Designing a nanobody against a Staphylococcus cytosolic protein

The target is a cytosolic protein from Staphylococcus, possibly a single domain of it: MFSKYKKIEDLEDAYDTEKKKIDIEFQNLNEQRYQLRRENDQSYEAFLYLKSKMNYSDDSNTRMMNIIDQCDREINDYIHHKERKLENYKYEVRKEYLKQTEKIMEAE

The starting nanobody, numbered sequentially along the chain like the target, is: EVQLVESGGGLVQAGESLRLSCAASGSIGRILRMGWYRQPPGKQREGVAAIFSTGETIYAESVKGRFAISKANAKNTVYLQMNSLRPEDTAVYYCKVATPDSFYWGQGTQVTVSS

Computed backbone of the complex, before any changes:
Amino acid sequence: MFSKYKKIEDLEDAYDTEKKKIDIEFQNLNEQRYQLRRENDQSYEAFLYLKSKMNYSDDSNTRMMNIIDQCDREINDYIHHKERKLENYKYEVRKEYLKQTEKIMEAE
Amino acid sequence: EVQLVESGGGLVQAGESLRLSCAASGSIGRILRMGWYRQPPGKQREGVAAIFSTGETIYAESVKGRFAISKANAKNTVYLQMNSLRPEDTAVYYCKVATPDSFYWGQGTQVTVSS
Repeated sequence: MFSKYKKIEDLEDAYDTEKKKIDIEFQNLNEQRYQLRRENDQSYEAFLYLKSKMNYSDDSNTRMMNIIDQCDREINDYIHHKERKLENYKYEVRKEYLKQTEKIMEAE
Repeated sequence: EVQLVESGGGLVQAGESLRLSCAASGSIGRILRMGWYRQPPGKQREGVAAIFSTGETIYAESVKGRFAISKANAKNTVYLQMNSLRPEDTAVYYCKVATPDSFYWGQGTQVTVSS
């Protein structure tokens, strides 16, 4: 990914650019987490409101509480999976940067 | 860092009452939902009660009419008033707090109801 950069100044600029892209992706993922959790809770609040207005039976409450807990876990697992992939990419980017830094120093 | 501190558990006789509390410490921010779960001996954790930011509540069928959930927003605290306790209510009780950023669990408090 950095092998084309033969001057340290160009390599540093490329690395800084890639780090900034990675930081933006982490920010986007945090916004997605926030939005998913808010939307999920709003849906449950809306359902409970409608249930209270329609005099619905309470025999579904245990199922609803289980669904809420399962959805909390699913959002967490989805976001953690994407976070782990992005952390791995960040590690590989740094590894390739250090490798190319070493090649430039050896040529000098 | 957010920590949940539970209190109010103990040993009581059937028919007696207990009040659990759970206070969120640190910079927790906005709270979407607070609730109580319990794990009876040898069984899976199950939902007991929850309260949403709107004040809407949900109760498991087995506790409705006996338990009451409430919150003190200024203290970031949720309460569970447990009346008419039965031996089957014996469990470790956990509080859970959901925010837009995450959800948090307490360490648990033991409630034991002897016949």

All structures and binding effects here come from computer prediction, not from experiments.

The first step is L32V, in the binder's CDR1, where leucine rests against target R37 and D41. Predicted affinity is far lower than for the starting design, which remains the baseline. Valine only grazes target D41, and binder S53 loses its hydrogen bond to target E45. The shorter side chain probably cannot reach the helix as leucine does.

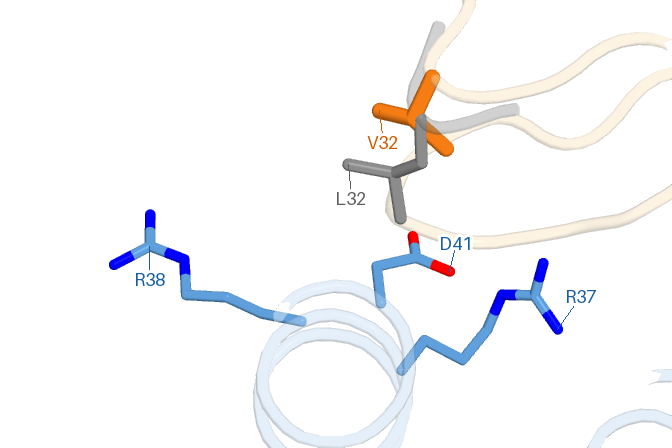
L32V beside target R37, R38 and D41, with the old side chain gray, the new one orange and target residues blue. These views use one predicted model apiece and draw its polar contacts as dashes; the text goes by what most predictions agree on, which may be fewer bonds.

Next comes F52R/Y59D/K96I/S102Y. In CDR2, F52 lies against target D41, Y44, E45 and L48, and the Y59 backbone hydrogen-bonds to target N61. In CDR3, K96 forms salt bridges with target D69 and D72, while S102 brushes target R37. The variant comes out behind in the prediction and is dropped. It docks elsewhere, with binder R52 pairing with target E12 and D16. Losing both an aromatic contact and a charge pair may make the original site unattractive.

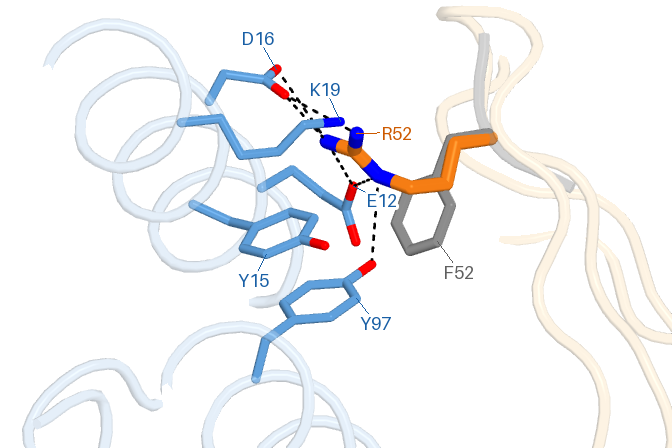
F52R near target E12, Y15, D16, K19 and Y97, with the old binder laid onto the new pose.

D101N removes a charge from a CDR3 residue that only skims target R33, Y34 and R37. Predicted affinity is essentially unchanged, so the baseline stays. Asparagine skims the same residues, suggesting that the charge contributes little.

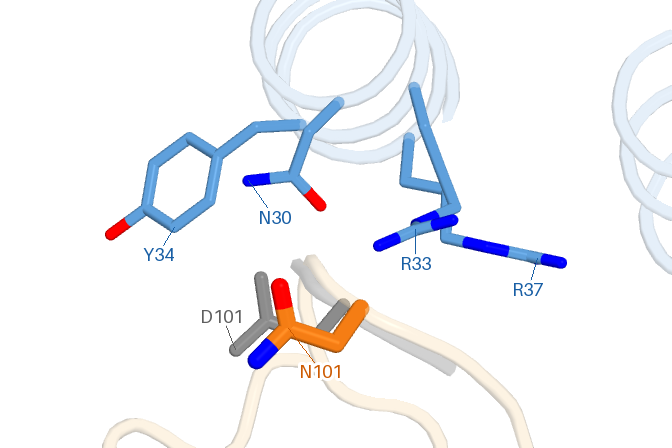
D101N near target N30, R33, Y34 and R37.

F52S removes the ring that covers target D41, Y44, E45 and L48. This is predicted to impair binding severely and is discarded. Serine hardly reaches target E45 and L48, so the likely cost is the broad nonpolar surface that the ring buried.

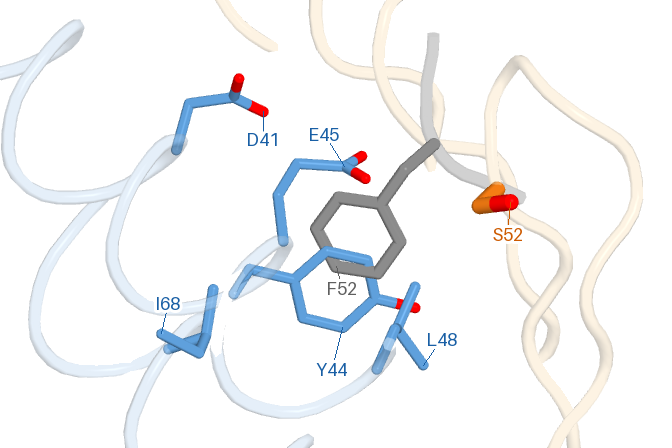
F52S with target D41, Y44, E45, L48 and I68.

R33P replaces the CDR1 arginine that bridges target D41 and D72 and leans on target I68. Predicted affinity decreases sharply, and arginine stays. No reliable complex emerges. Proline cannot pair with either aspartate, and it may also distort the backbone.

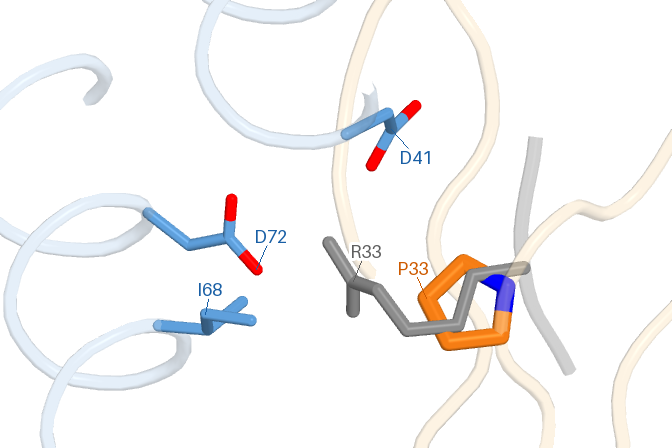
R33P with target D41, I68 and D72.

The next step is R30S/R33E/E56S/I58L. In CDR1, R30 hydrogen-bonds to target Y34 near the like-charged target R38, and R33 holds its two aspartates. In CDR2, E56 touches target L48, and I58 sits against target L48, N61, M64 and M65. The set falls far behind in the prediction and is rejected. Its placement is uncertain. Putting glutamate between two target acids is a plausible cause, though no edit is isolated.

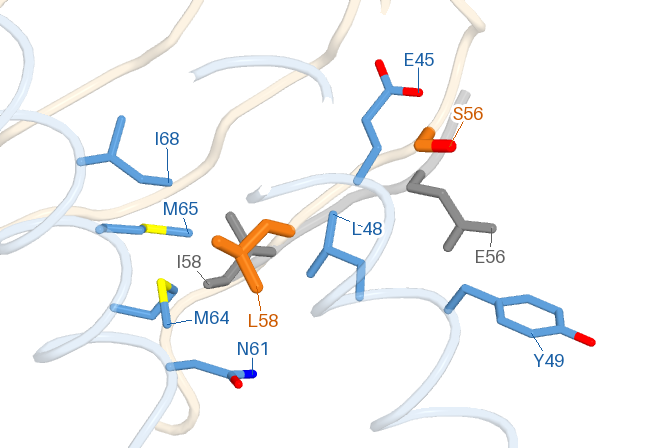
I58L and E56S with target E45, L48, Y49, N61, M64, M65 and I68.

K96F exchanges the lysine paired with target D69 and D72 for an aromatic ring. Predicted affinity is much lower, so lysine is kept. Phenylalanine finds no lasting contact, and binder Y59 loses its backbone bond to target N61. This acidic patch apparently needs a positive partner.

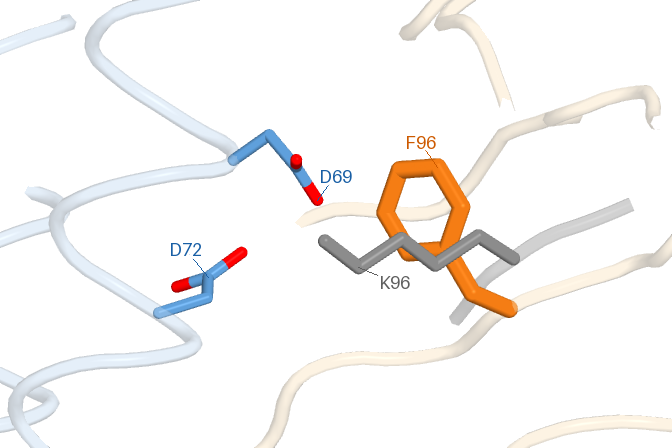
K96F with target D69 and D72.

R33F/F52L/E56V/K96N changes both binder residues that pair with target D72, along with the ring over target Y44 and the glutamate on target L48. Predicted affinity decreases steeply, and the baseline holds. No dependable binding position is found, plausibly because target D41, D69 and D72 all lose their charged partners.

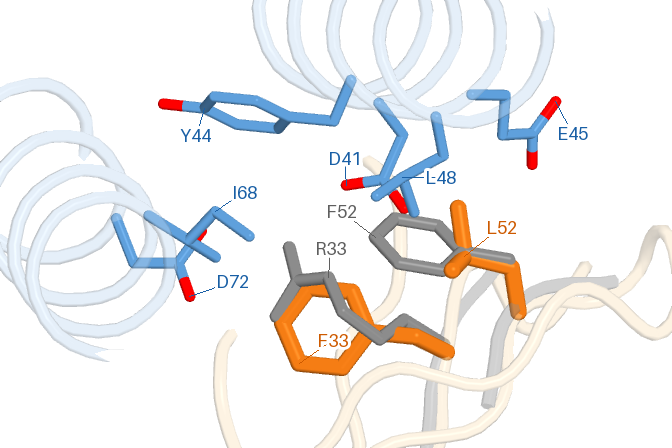
F52L and R33F with target D41, Y44, E45, L48, I68 and D72, the variant laid onto the earlier design's pose.

F52Y adds a hydroxyl to the ring lying against target D41, Y44, E45 and L48. The edit is predicted to impair binding greatly and is not kept. The model cannot place this variant with confidence, so contacts offer no explanation. There may be no room for an extra polar atom.

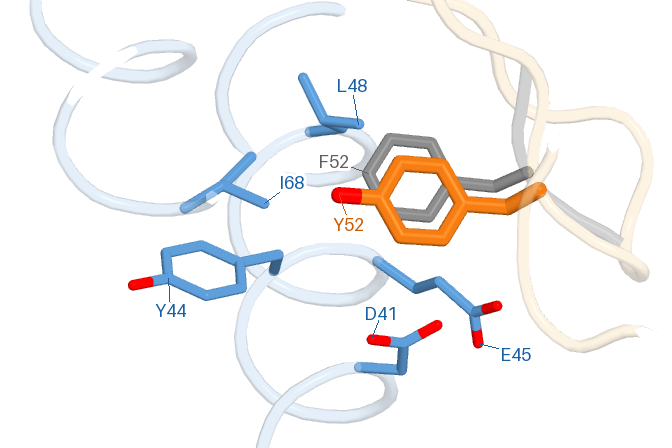
F52Y with target D41, Y44, E45, L48 and I68.

R30E reverses the charge of the residue that hydrogen-bonds to target Y34 and sits near target R38. Predicted affinity is higher, and this becomes the baseline. Binder E30 forms a salt bridge with target R38, so the gain probably comes from turning repulsion into attraction.

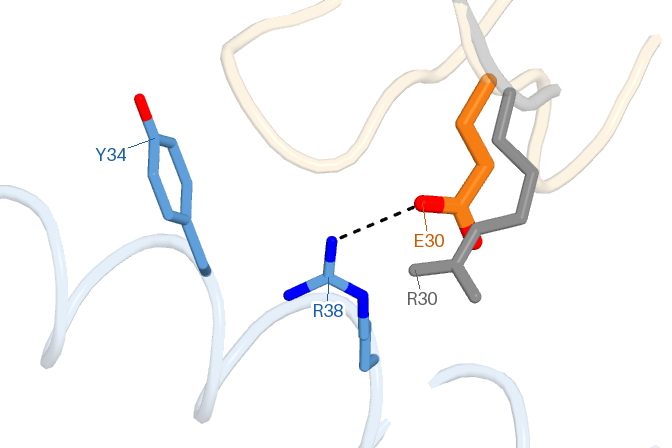
R30E with target Y34 and R38.

R33G/F52L/S53T/D101V alters the arginine between target D41 and D72, the ring on target Y44, the serine bonded to target E45, and an aspartate that now pairs with target R33. The combination comes out far behind in the prediction and is abandoned. No trustworthy arrangement appears. The edits at binder 33 and 52 are the likeliest causes, given the single edits there.

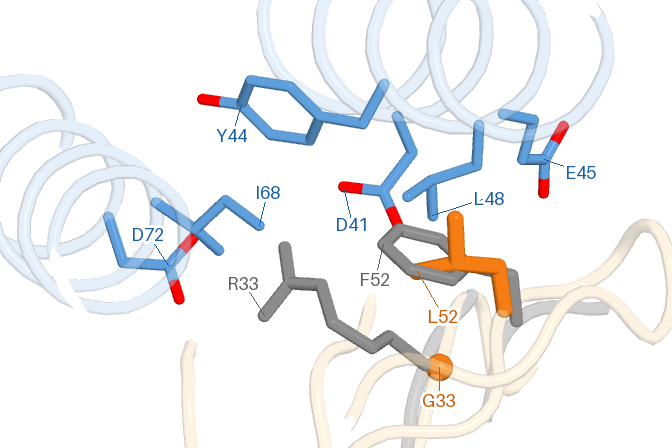
F52L and R33G with target D41, Y44, E45, L48, I68 and D72, the variant laid onto the earlier design's pose.

In L32Y/I58W/P100Q/D101V, the outgoing L32 touches target R37, R38 and D41, and I58 covers the patch around target M65. In CDR3, P100 lies on target Y34 and R38, and D101 pairs with target R33. Predicted affinity hardly moves, and the baseline is retained. Binder Y32 keeps leucine's partners, W58 reaches target Y44 and T62, and F52 gains target M65 and I68. However, the binder's E30 salt bridge disappears, so gains and losses may cancel.

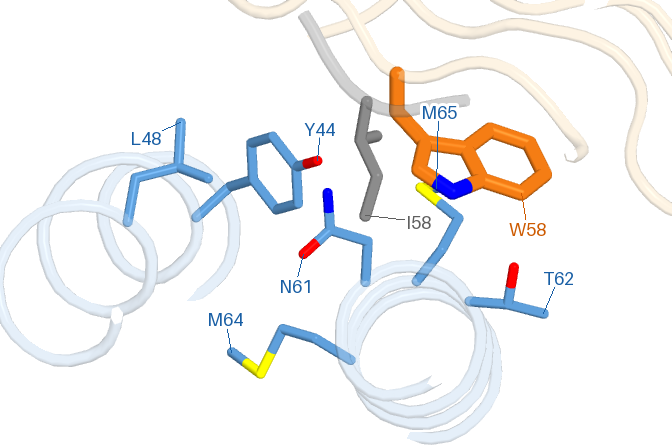
I58W with target Y44, L48, N61, T62, M64 and M65.

I28L/S53R/E56I/P100T follows. I28 in CDR1 has no persistent contact, S53 hydrogen-bonds to target E45, E56 touches target L48 and Y49, and P100 rests on target Y34 and R38. Predicted affinity increases, and all four edits enter the baseline. Binder I56 lies against target E45, L48 and Y49. Binder R53 bonds to target E45 through its backbone, although its charge sits near target R38. Binder T54 gains hydrogen bonds to target E45, and S102 gains one to target N76. Binder L28 and T100 behave like their predecessors. A nonpolar side chain plausibly suits target L48 and Y49 better than glutamate, but the credit belongs to the set.

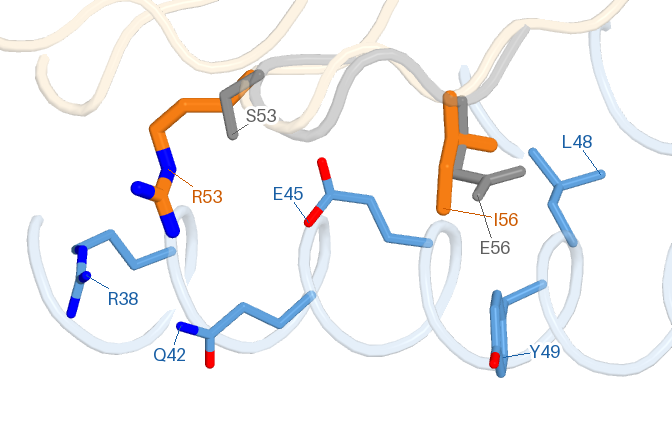
E56I and S53R with target R38, Q42, E45, L48 and Y49.

I58F/Y59W/T100D/S102R changes the isoleucine on target L48, N61, M64 and M65, the tyrosine whose backbone binds target N61, the threonine on target Y34 and R38, and the serine bonded to target N76. Predicted affinity is far lower, and none is adopted. Binder D100 gains a salt bridge with target R38, but R102 approaches the like-charged target R33, F58 leaves target N61 and M64, and the backbone bonds to target E45 vanish. Repulsion and a shifted CDR2 may outweigh the new pair.

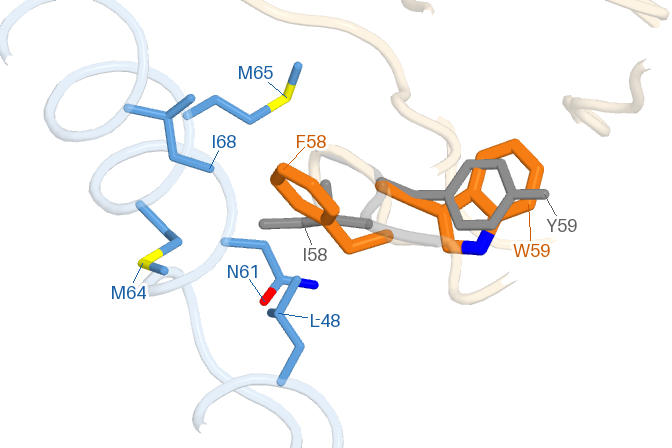
I58F and Y59W with target L48, N61, M64, M65 and I68.

L32V/F52N/Y59F/S102Y replaces the leucine on target R37, R38 and D41, the ring over target Y44, and the residues bonded to target N61 and N76. It is predicted to impair binding, leaving the baseline in place. Binder N52 and Y102 hydrogen-bond to target E45 and R33 respectively, but V32 makes only faint contact and E30 loses both its partners. The new polar bonds apparently do not repay these losses.

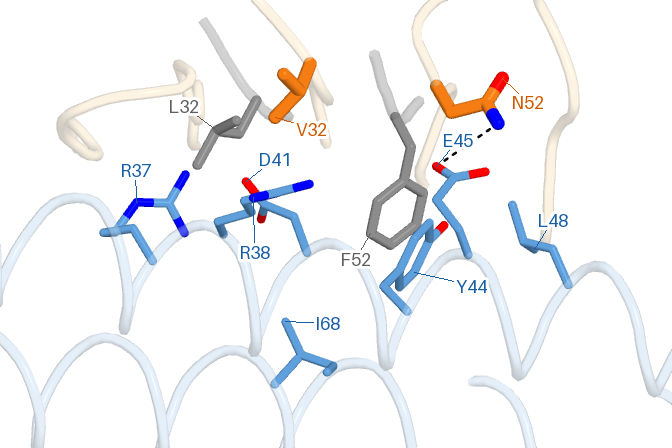
F52N and L32V with target R37, R38, D41, Y44, E45, L48 and I68.

D101N is tried on the current baseline, where the aspartate lightly touches target R33 and R37. The two come out level in the prediction, and aspartate stays. Asparagine makes the same faint contacts, as fits a peripheral position.

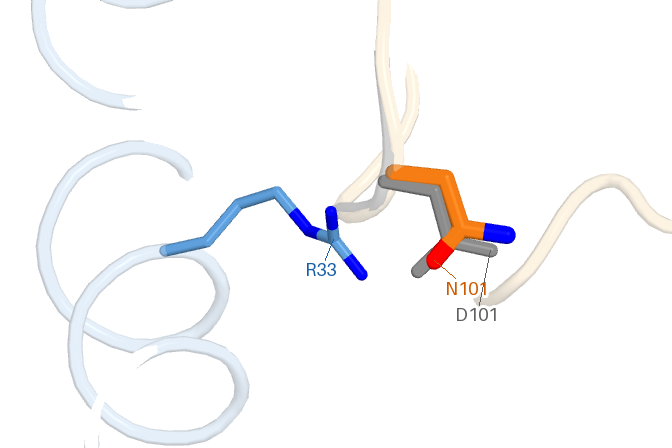
D101N beside target R33.

R53G removes the side chain near target R38, at a position whose backbone bonds to target E45. Predicted affinity is about the same, so the baseline stands. Glycine scarcely meets target E45. Relief from repulsion may offset the lost bond, and arginine itself seems dispensable.

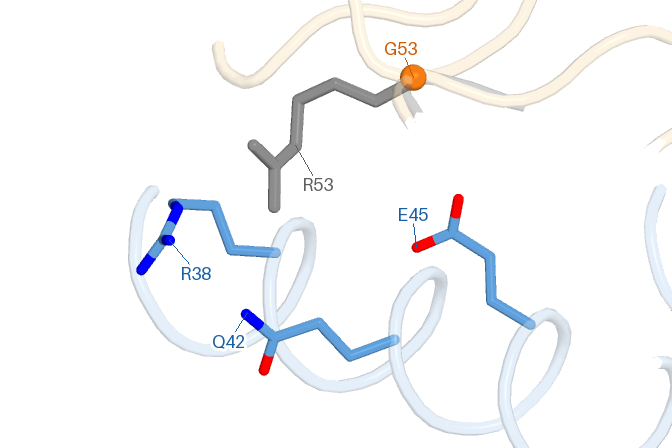
R53G with target R38, Q42 and E45.

E30R/R53S/T54S/I58L changes the glutamate bound to target Y34 and R38, two CDR2 residues bonded to target E45, and the isoleucine beside target M65. Predicted affinity shows no clear change, and the edits are left out. Binder L58 keeps isoleucine's partners and S54 still bonds to target E45, while R30 and S53 make little contact. The contacts do not explain why losing the salt bridge carries no net cost here.

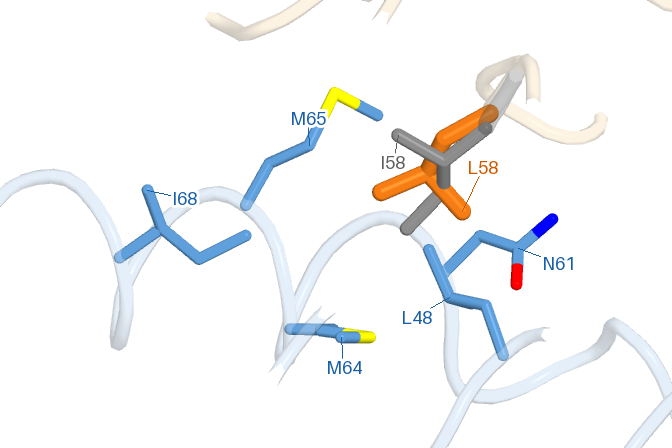
I58L with target L48, N61, M64, M65 and I68.

L32F enlarges the leucine resting on target R37, R38 and D41. Predicted affinity decreases, and leucine is retained. The ring keeps target R37 and D41 but loses R38. Since tyrosine was tolerated alongside other edits, the exact fit probably matters more than size alone.

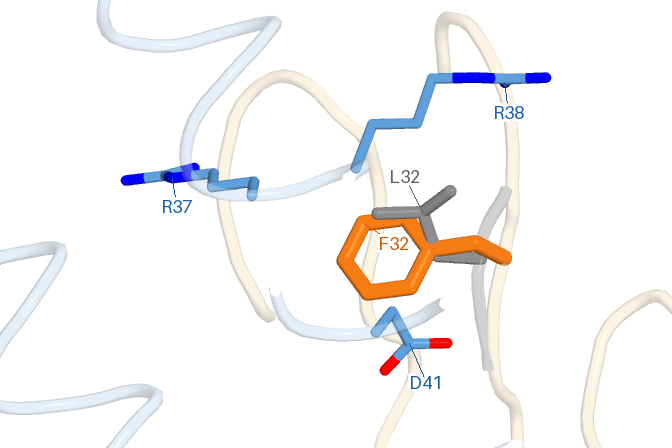
L32F with target R37, R38 and D41.

The best design carries I28L/R30E/S53R/E56I/P100T, has a confidently modelled interface, and is predicted to bind far better than the start: EVQLVESGGGLVQAGESLRLSCAASGSLGEILRMGWYRQPPGKQREGVAAIFRTGITIYAESVKGRFAISKANAKNTVYLQMNSLRPEDTAVYYCKVATTDSFYWGQGTQVTVSS

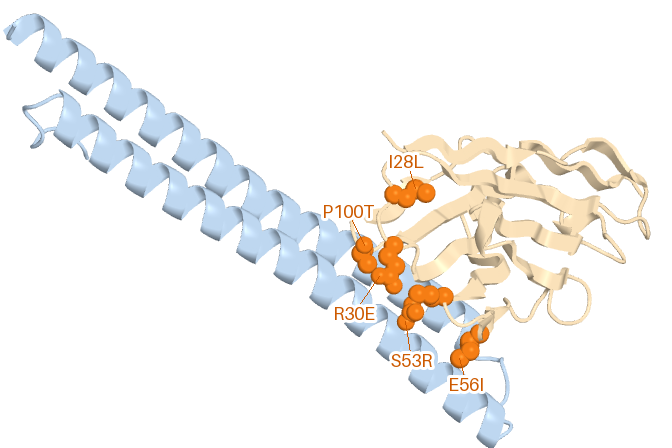
The whole final complex, with the target pale blue, the binder pale orange and side chains that differ from the start as orange spheres.

The predictions favor a binder that meets this helical surface's aspartates with positive charge: arginine at 33 for target D41 and D72, and lysine at 96 for target D69 and D72. They favor phenylalanine at 52 against target Y44 and L48, and leucine at 32 against target R37 and D41. Glutamate at 30 suits target R38, although its benefit depends on the surrounding edits.

With less certainty, they favor aliphatic side chains at binder 56 and 58, over target L48, Y49, M64 and M65, and preserved hydrogen bonds from CDR2 to target E45. Binder 53 and 101 tolerate the single edits tried there. The changes to avoid are removing the positive charge at 33 or 96, replacing the ring at 52 even with tyrosine, and putting valine or phenylalanine at 32.